Designing a nanobody against a LiaF domain-containing protein

The target is a LiaF domain-containing protein from Nonomuraea, possibly one domain of it: MSASRRPAAIERQVIHSKFSKVVRKGRWVASRHTALSAWFGALIIDLSDAVLPGREISIHADAMFSKVIVRVPENAQVVDEGSSLFGKRNVTAGSTGDGPLIRVLGTSRFSKVIVTRGKDDWNLH

The starting nanobody, numbered sequentially along its chain: EVQLVESGGGLVQPGGSLRLSCAASGRTDSIEFIGWFRQAPGQEREFVALIIWSNDITDYSDSAKGRFTISRDNAKNTVYLQMNSLKPEDTGVYFCAARLEDSDYRMYWGQGTQVTVSS

Predicted starting complex, target first:
């Protein structure tokens, strides 16, 4: 009975950045579906060393006057389905291996959304 | 850095109007936007309106649309918030805030001006 239940945080998670800088990096436990909400701030999500819950995860990033950075494993397969208004999306799509599938969705306004690969120490100043 | 000074707050009856002013000084040549935010006691600071410095494009919260108007003067260092049809829910401290183009998303805040809407 109890062994069949999955904690809500593993299945879905919401990460907010309001007027602040929020960083997730290292060996943190990522959710299957993550909603990023950045609002007049910066939100940095590093999945390169994260514990992933499966072979497919989704990142739904909504941003307003914000910077959102998602670093993915080098071998990740990235599908970008997001959009922007009055901003930029620099998303490294496609595949460099047969690693996890990472679907990036959501909308941004007056924001910069960056999805990049590797383990380079990329910090928001 | 940029310094921001708000004025124009006060006590007003429901349905009334107020005009807030925000005077900017310092590194005004690098401003990305100036906006208005407000905070009621026990609540988080919320976005009201902003104006983008380079092209005068404006954006409003849902609660402000149709009632509030943000503008700037010809000197381009003062931003106004015209607030019409005020409601008790608009009560709070109104902060002027700016972000500079070359900052790391840092916000510069004024000290705030109180707006109270009550009968």
């Amino acid at each position: 009975m109890s062994a069949s239940r999955r904690p809500a945080a593993i299945e879905r998670q919401v990460i907010h950045s309001k007027f602040s800088k929020v960083v997730r990096k290292g060996r943190w436990v990522a959710s299957r579906h993550t909603a990023l909400s950045a609002w007049f701030g910066a939100l940095i999500i590093d999945l390169s060393d994260a514990v992933l819950p499966g072979r497919e995860i989704s990142i739904h990033a909504d941003a307003m006057f914000s910077k959102v950075i998602v670093r993915v494993p080098e071998n990740a397969q990235v599908v970008d389905e997001g959009s922007s208004l009055f901003g930029k999306r620099n998303v490294t799509a496609g595949s460099t291996g047969d690693g996890p599938l990472i679907r990036v969705l959501g909308t941004s306004r007056f924001s910069k959304v960056i999805v990049t690969r590797g383990k380079d120490d990329w910090n928001l100043h | 850095e940029v310094q921001l000074v708000e004025s124009g707050g006060g006590l007003v009856q429901p349905g009334g109007s107020l005009r807030l002013s925000c005077a900017a000084s310092g590194r005004t040549d690098s401003i990305e936007f100036i906006g208005w935010f407000r905070q009621a006691p026990g609540q988080e600071r919320e976005f009201v309106a902003l104006i983008i410095w380079s092209n005068d494009i404006t954006d409003y919260s849902d609660s402000a649309k149709g009632r509030f108007t943000i503008s700037r003067d010809n000197a381009k260092n003062t931003v106004y918030l015209q607030m019409n049809s005020l409601k008790p829910e608009d009560t709070g401290v109104y902060f002027c805030a700016a972000r500079l183009e070359d900052s790391d998303y840092r916000m510069y805040w004024g000290q705030g001006t109180q707006v109270t809407v009550s009968s």

Every structure and binding outcome here is a computed prediction, and none has been measured.

Does the nanobody lose affinity with p.Phe33Lys in CDR1 plus p.Asp104Phe and p.Tyr105Gln in CDR3? Prediction: yes, heavily, so the starting design remains the baseline. Its Phe33 rests against target Phe40 and Phe65, its Tyr105 against target Gly41, Ser66 and Lys67, and its Asp104 grazes target Lys21. The variant cannot be placed reliably. Removing two interface rings is a plausible cause, but the swaps cannot be judged separately.

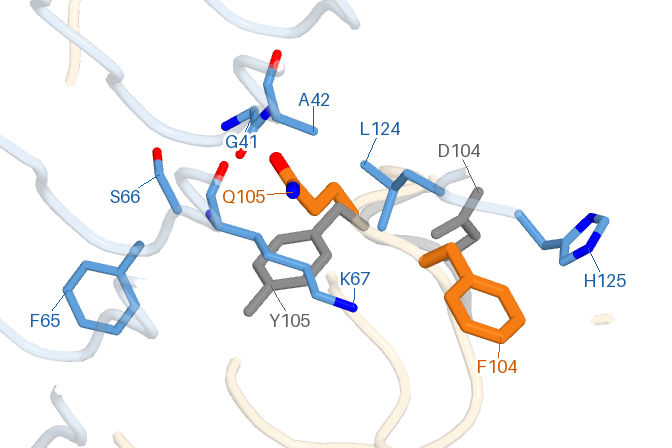
Swaps p.Tyr105Gln and p.Asp104Phe overlaid on the earlier pose, with old side chains gray, new ones orange and target residues, including Gly41, Ser66 and Lys67, blue. These views use one predicted model apiece and draw its polar contacts as dashes; the discussion ignores those that don't recur across predictions.

Is p.Asp29Phe in CDR1 enhancing, neutral or detrimental? Prediction: neutral, and the baseline stays. Neither aspartate nor phenylalanine keeps steady contact with the target, so the new ring apparently has nothing to bury itself against.

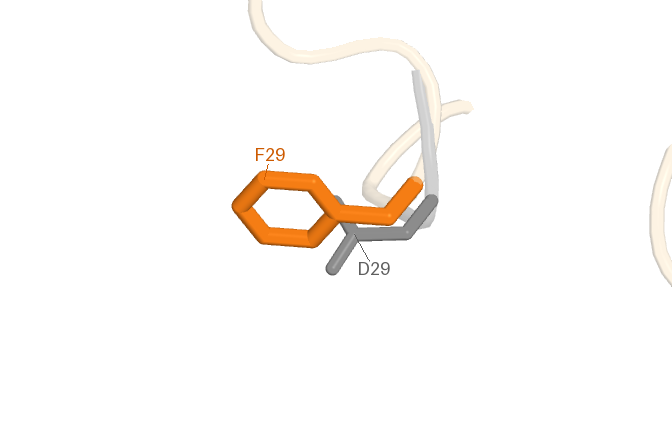
The p.Asp29Phe swap, with no target residue close enough to draw.

Can you tell me what p.Glu32Lys, also in CDR1, does to affinity? Prediction: it raises it, and this becomes the baseline. Neither residue holds a contact with the target. The differences appear in CDR3, where Asp104 now lies against target Lys67, forms a salt bridge with it and gains a backbone hydrogen bond with target His125, while Tyr105 leaves Lys67. The charge reversal may act indirectly; the contacts do not show how.

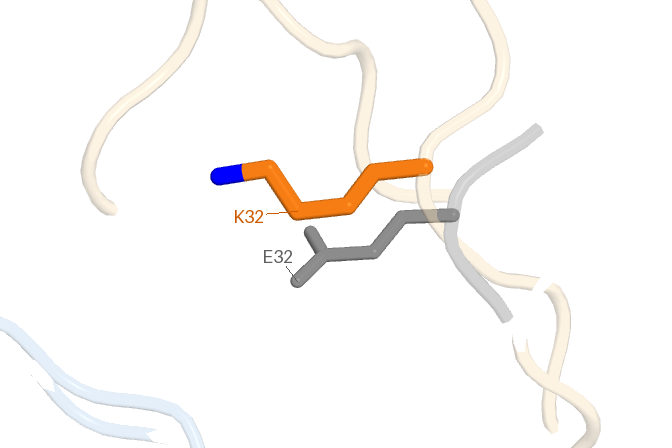
The p.Glu32Lys swap, with no target residue within drawing range.

What is the likely effect of p.Met107Leu in CDR3? Prediction: a loss in binding, so methionine stays. Methionine only brushes target Phe40, whereas leucine nestles against both Phe19 and Phe40. However, binder Asp104 and Tyr105 lose their backbone hydrogen bonds with target His125, and Tyr105 leaves target Leu124. A better local fit seems to cost the loop its hold on the target's C-terminal tail.

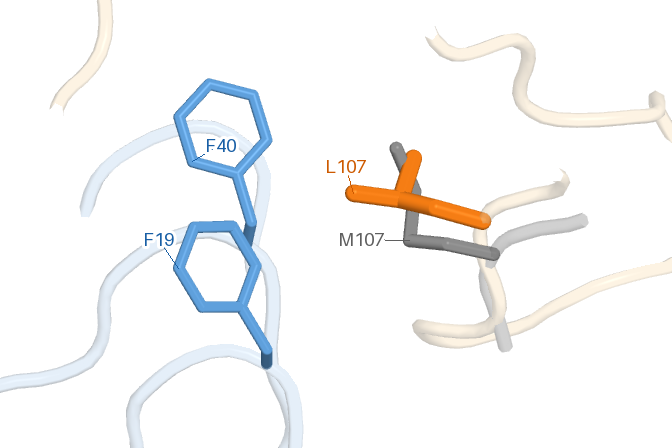
The p.Met107Leu swap beside target Phe19 and Phe40.

Would p.Ser103Ala in CDR3 make a stronger or weaker binder? Prediction: weaker, and it is dropped. Serine hydrogen-bonds to the backbone of target His125; alanine, lacking the hydroxyl, makes no lasting contact. Binder Tyr105 also loses target Leu124 and its His125 backbone bond, and Asp104 fits less closely against target Lys67, although Ile57 picks up target Phe86. A polar group here probably helps steady the loop.

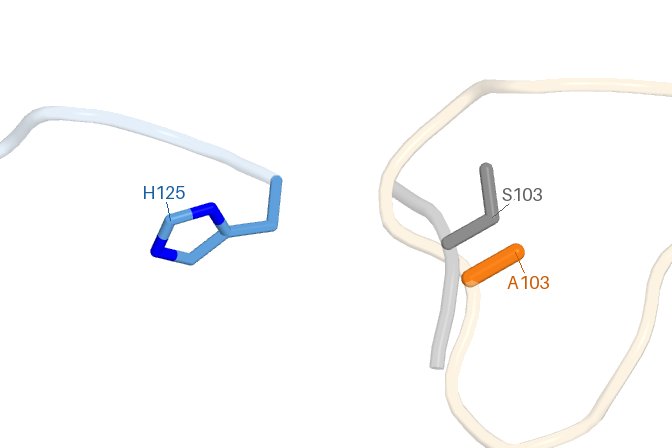
The p.Ser103Ala swap beside target His125.

Does the p.Tyr105Ser variant lose affinity? Prediction: yes, a great deal, and tyrosine stays. In this baseline it spans target Ser20, Lys21, Gly41, Ala42, Leu124 and His125, with a backbone hydrogen bond to His125. Serine reaches only Gly41, and neighbouring Asp104 loses contacts with the tail. The broad ring appears to bridge the target's body and tail, and new contacts from binder Ile52 and Ile57 do not compensate.

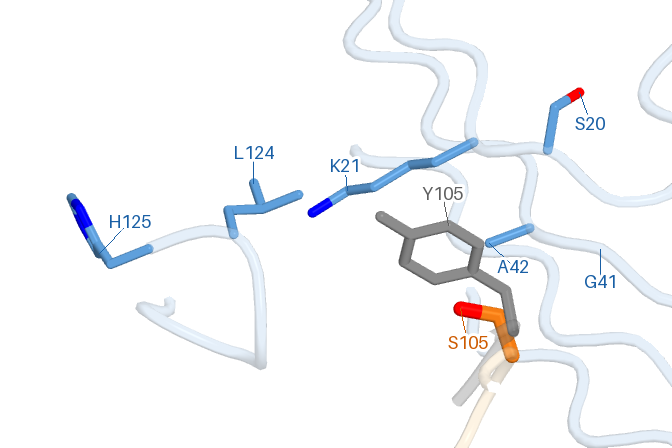
The p.Tyr105Ser swap among target Ser20, Lys21, Gly41, Ala42, Leu124 and His125.

How would you classify p.Phe33Leu together with the CDR3 swaps p.Arg99Trp and p.Tyr105Arg? Prediction: strongly detrimental, and none is kept. The swaps replace the ring facing target Phe40 and Phe65, the arginine that hydrogen-bonds to the Phe65 backbone, and the bridging tyrosine. No dependable binding arrangement emerges, and any of these changes could be responsible.

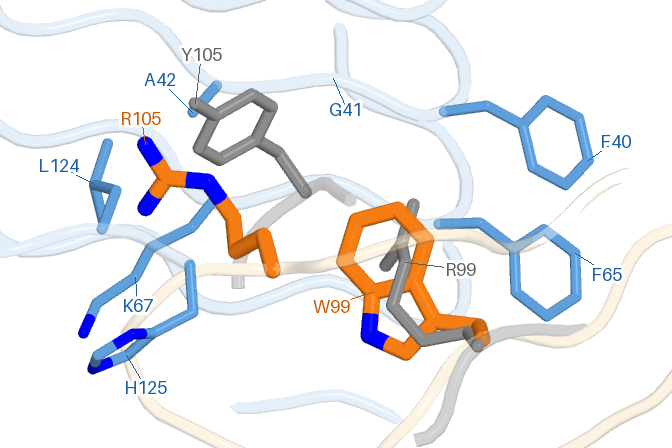
Swaps p.Tyr105Arg and p.Arg99Trp overlaid on the earlier pose, near target Phe40, Phe65, Lys67 and His125.

What does p.Asp102Leu in CDR3 do to affinity? Prediction: it lowers it, so aspartate stays. Aspartate just skims target His125, and leucine finds no steady partner. Binder Tyr105, meanwhile, loses its hold on target Leu124 and His125. Perhaps the aspartate supports the loop's shape, while a greasy replacement gains nothing by facing water.

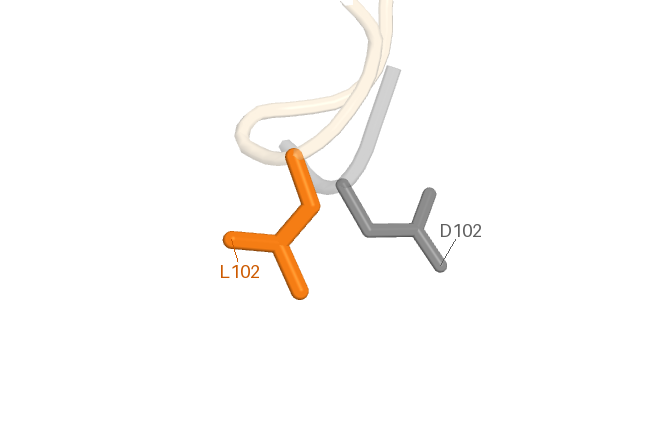
The p.Asp102Leu swap, with no target residue near enough to show.

What should we expect from p.Ser103Asp? Prediction: a gain in binding, and it joins Lys32 in the baseline. Serine's hydrogen bond gives way to a glancing contact with target His125, but binder Asp104 gains a hydrogen bond to that residue's backbone. Considering alanine too, a small polar side chain may help here by positioning its neighbour.

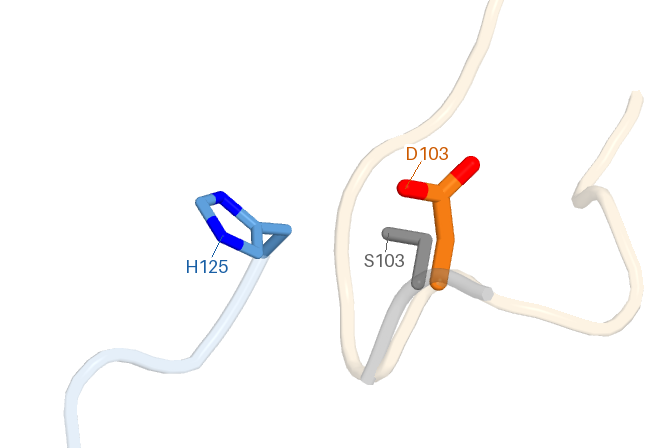
The p.Ser103Asp swap next to target His125.

Is the binder stronger or weaker with p.Lys32Glu, p.Asp103Ser and, in CDR3, p.Arg106Lys? Prediction: much weaker, and the baseline holds. Position 32 still makes no steady contact, Ser103 loses aspartate's light touch on target His125, and Lys106 lacks arginine's backbone bond to it. Binder Asp104 also loosens from target Lys67 and the tail. Because both earlier gains are undone at once, Lys106 cannot be blamed alone.

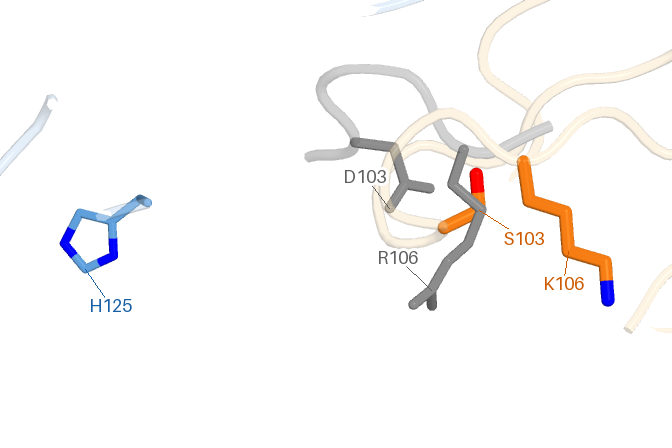
Swaps p.Arg106Lys and p.Asp103Ser near target His125.

Does p.Leu50Tyr in CDR2 cost affinity? Prediction: yes, severely, so leucine stays. Leucine fits against target Phe40 and Phe65. Tyrosine keeps Phe65, reaches Phe110 and hydrogen-bonds to Arg109, but gives up Phe40. Farther away, binder Asp104 loses its hydrogen bonds with target His125, and Tyr105 leaves target Ser20. The larger side chain probably shifts how the nanobody sits, outweighing its new contacts.

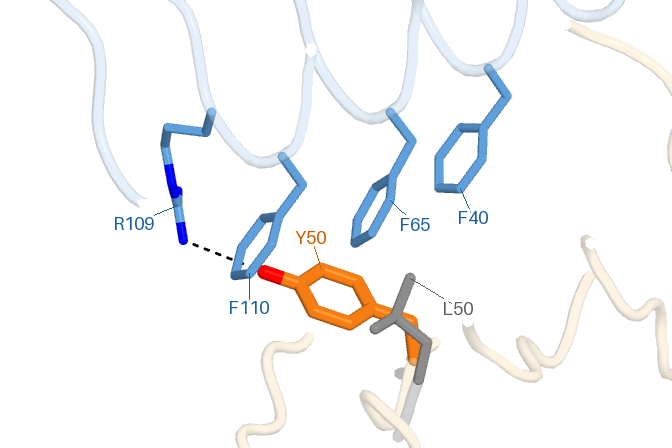
The p.Leu50Tyr swap among target Phe40, Phe65, Arg109 and Phe110.

Are p.Phe33Ile, p.Asp104Val and p.Tyr105Lys together enhancing, neutral or detrimental? Prediction: highly detrimental, and all are dropped. Isoleucine removes the ring facing target Phe40 and Phe65, valine cannot make aspartate's salt bridge to target Lys67, and lysine replaces the bridging tyrosine with a positive charge. The variant's position on the target is uncertain, so its contacts cannot apportion the loss.

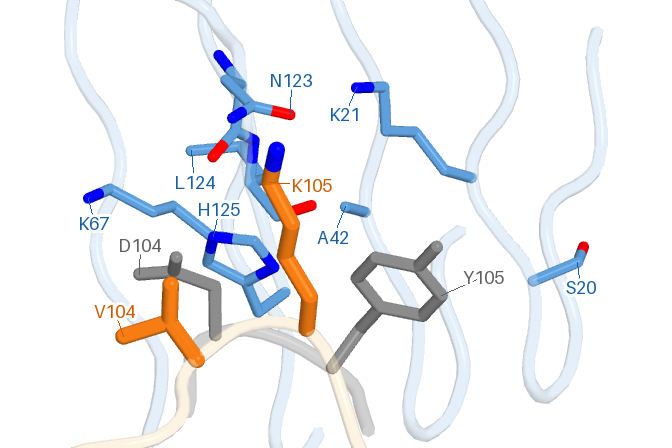
Swaps p.Tyr105Lys and p.Asp104Val overlaid on the earlier pose, near target Lys21, Lys67, Leu124 and His125.

What happens to affinity with p.Asp59Val in CDR2, p.Arg106Tyr and p.Met107Leu? Prediction: it rises, and all three enter the baseline. Position 59 trades a salt bridge with target Arg109 for hydrophobic contact with Phe65 and Phe110. Tyr106 keeps the backbone bond to target His125 and also leans against that residue, while position 107 moves from target Phe40 to Phe19. Binder Asp103 now touches and hydrogen-bonds to His125. No single swap earns the credit, and Leu107 alone was unfavourable in an earlier baseline.

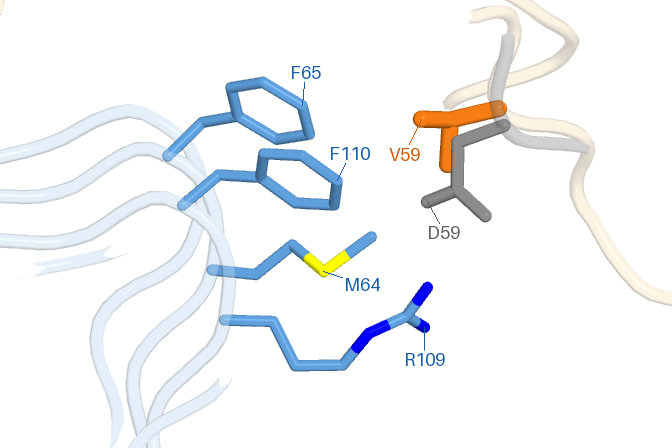
The p.Asp59Val swap beside target Met64, Phe65, Arg109 and Phe110.

What is the likely effect of p.Ile57Leu in CDR2 with p.Asp104Thr and p.Tyr105Arg? Prediction: a large loss in binding, leaving the baseline unchanged. Position 57 exchanges a faint contact with target Phe86 for one with Phe110. Thr104 merely grazes target Gly41 and Lys67, without the salt bridge, and Arg105 brings its positive charge close to target Lys21. Binder Asp103 and Tyr106 lose bonds to target His125. Repulsion and a released tail may both contribute.

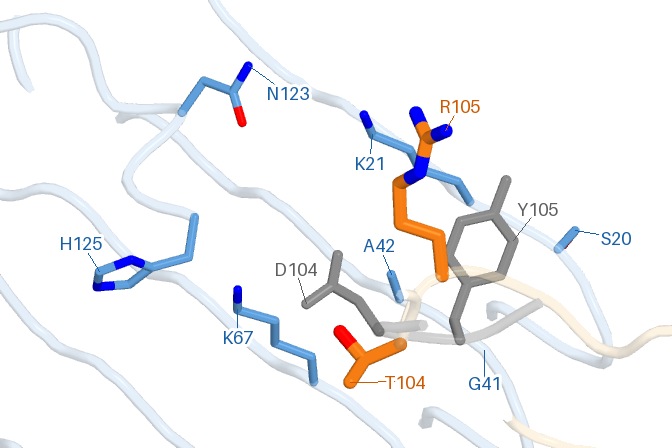
Swaps p.Tyr105Arg and p.Asp104Thr near target Lys21, Gly41, Lys67 and His125.

Would you call the p.Tyr105Asn variant stronger or weaker? Prediction: weaker, so tyrosine remains. Asparagine retains target Lys21 and Ala42 and hydrogen-bonds to Lys67, but no longer reaches the tail, from which binder Asp103 also separates. New contacts, including a salt bridge from binder Asp104 to target Lys112, may soften the loss. Like serine, asparagine seems too small to replace the ring.

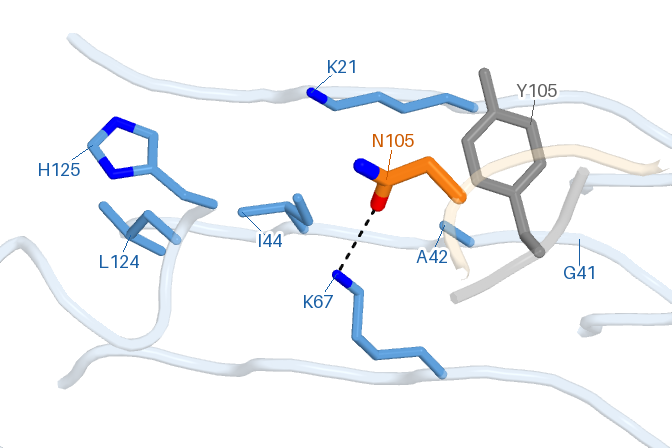
The p.Tyr105Asn swap among target Lys21, Ala42, Lys67, Leu124 and His125.

Is affinity lost with p.Asp29Phe, p.Val59Asp and p.Asp103Ala? Prediction: yes, by a wide margin, and none is carried forward. Position 29 again makes no steady contact. Asp59 regains the salt bridge to target Arg109 and keeps Phe110, but loses Phe65. Ala103 lets go of target His125, and binder Asp104 loses the tail too. Earlier rounds point to alanine more than phenylalanine, while the share of Asp59 is unresolved.

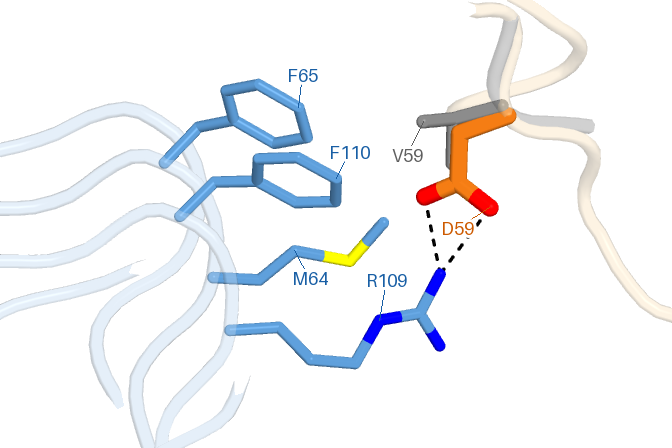
The p.Val59Asp swap near target Met64, Phe65, Arg109 and Phe110.

How would you classify p.Val59Arg, p.Asp104Ala and p.Tyr106Phe together? Prediction: very detrimental, and the baseline stands. Arg59 keeps target Phe110 but not Phe65. Ala104 retains only target Leu124, giving up the Lys67 salt bridge and the His125 hydrogen bonds. Phe106 still touches His125, but both it and binder Tyr105 lose their backbone bonds there. The collapse of this polar network is a likely cause, though no swap is isolated.

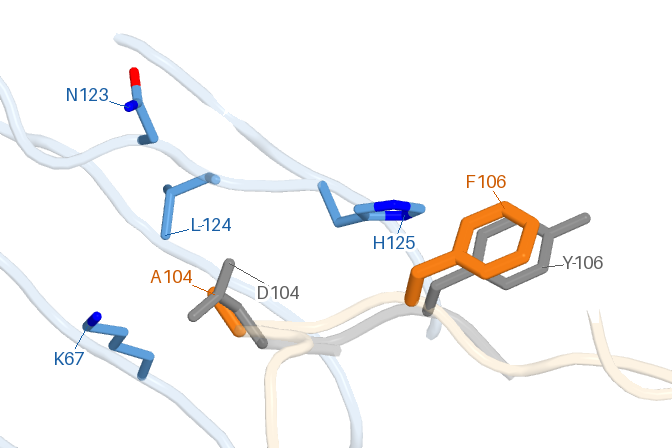
Swaps p.Asp104Ala and p.Tyr106Phe near target Lys67, Asn123, Leu124 and His125.

Can you tell me what p.Arg99Lys does to affinity? Prediction: it lowers it sharply, so arginine stays. Arginine hydrogen-bonds to the backbone of target Phe65, whereas lysine makes no stable contact. Since the charge is unchanged, the reach and hydrogen-bonding geometry of the guanidinium group probably matter.

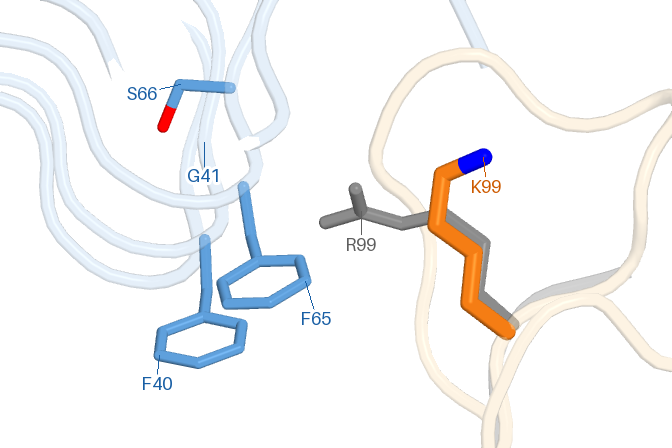
The p.Arg99Lys swap near target Phe40, Gly41, Phe65 and Ser66.

The best design overall carries p.Glu32Lys, p.Asp59Val, p.Ser103Asp, p.Arg106Tyr and p.Met107Leu. It is predicted to bind far better than the starting nanobody, with a confidently modelled interface.

Its sequence: EVQLVESGGGLVQPGGSLRLSCAASGRTDSIKFIGWFRQAPGQEREFVALIIWSNDITVYSDSAKGRFTISRDNAKNTVYLQMNSLKPEDTGVYFCAARLEDDDYYLYWGQGTQVTVSS

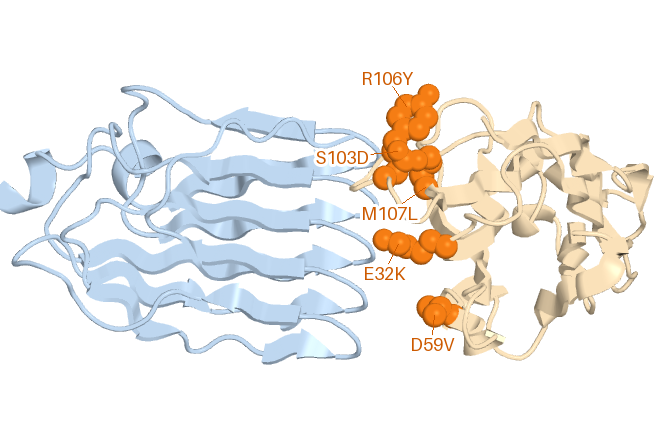
The final complex, with the target pale blue, the binder pale orange and side chains that differ from the start as orange spheres.

So what does this target want? The predictions favor hydrophobic cover for its loop phenylalanines: binder Phe37, Leu107 and Trp109 on target Phe19; binder Phe33, Phe37, Phe47 and Leu50 on target Phe40; and binder Phe33, Leu50, Ile52 and Val59 across target Phe65 and Phe110. Binder Arg99 bonds to the Phe65 backbone, and framework Glu44, never varied, pairs with target Lys18.

They also favor a CDR3 that holds target Leu124 and His125, with aspartates at 102 and 103, an acid at 104 facing target Lys67, and the broad ring of Tyr105, alongside Tyr106. Lys32 helps without steady contact. The tail contacts deserve caution, since the chain may continue in the full protein.

The predictions argue against small or positively charged residues at 105, nonpolar ones at 102 and 103, tyrosine's bulk at 50 and lysine at 99. Above all, they disfavor gaining a local contact at the price of CDR3's hold on the tail.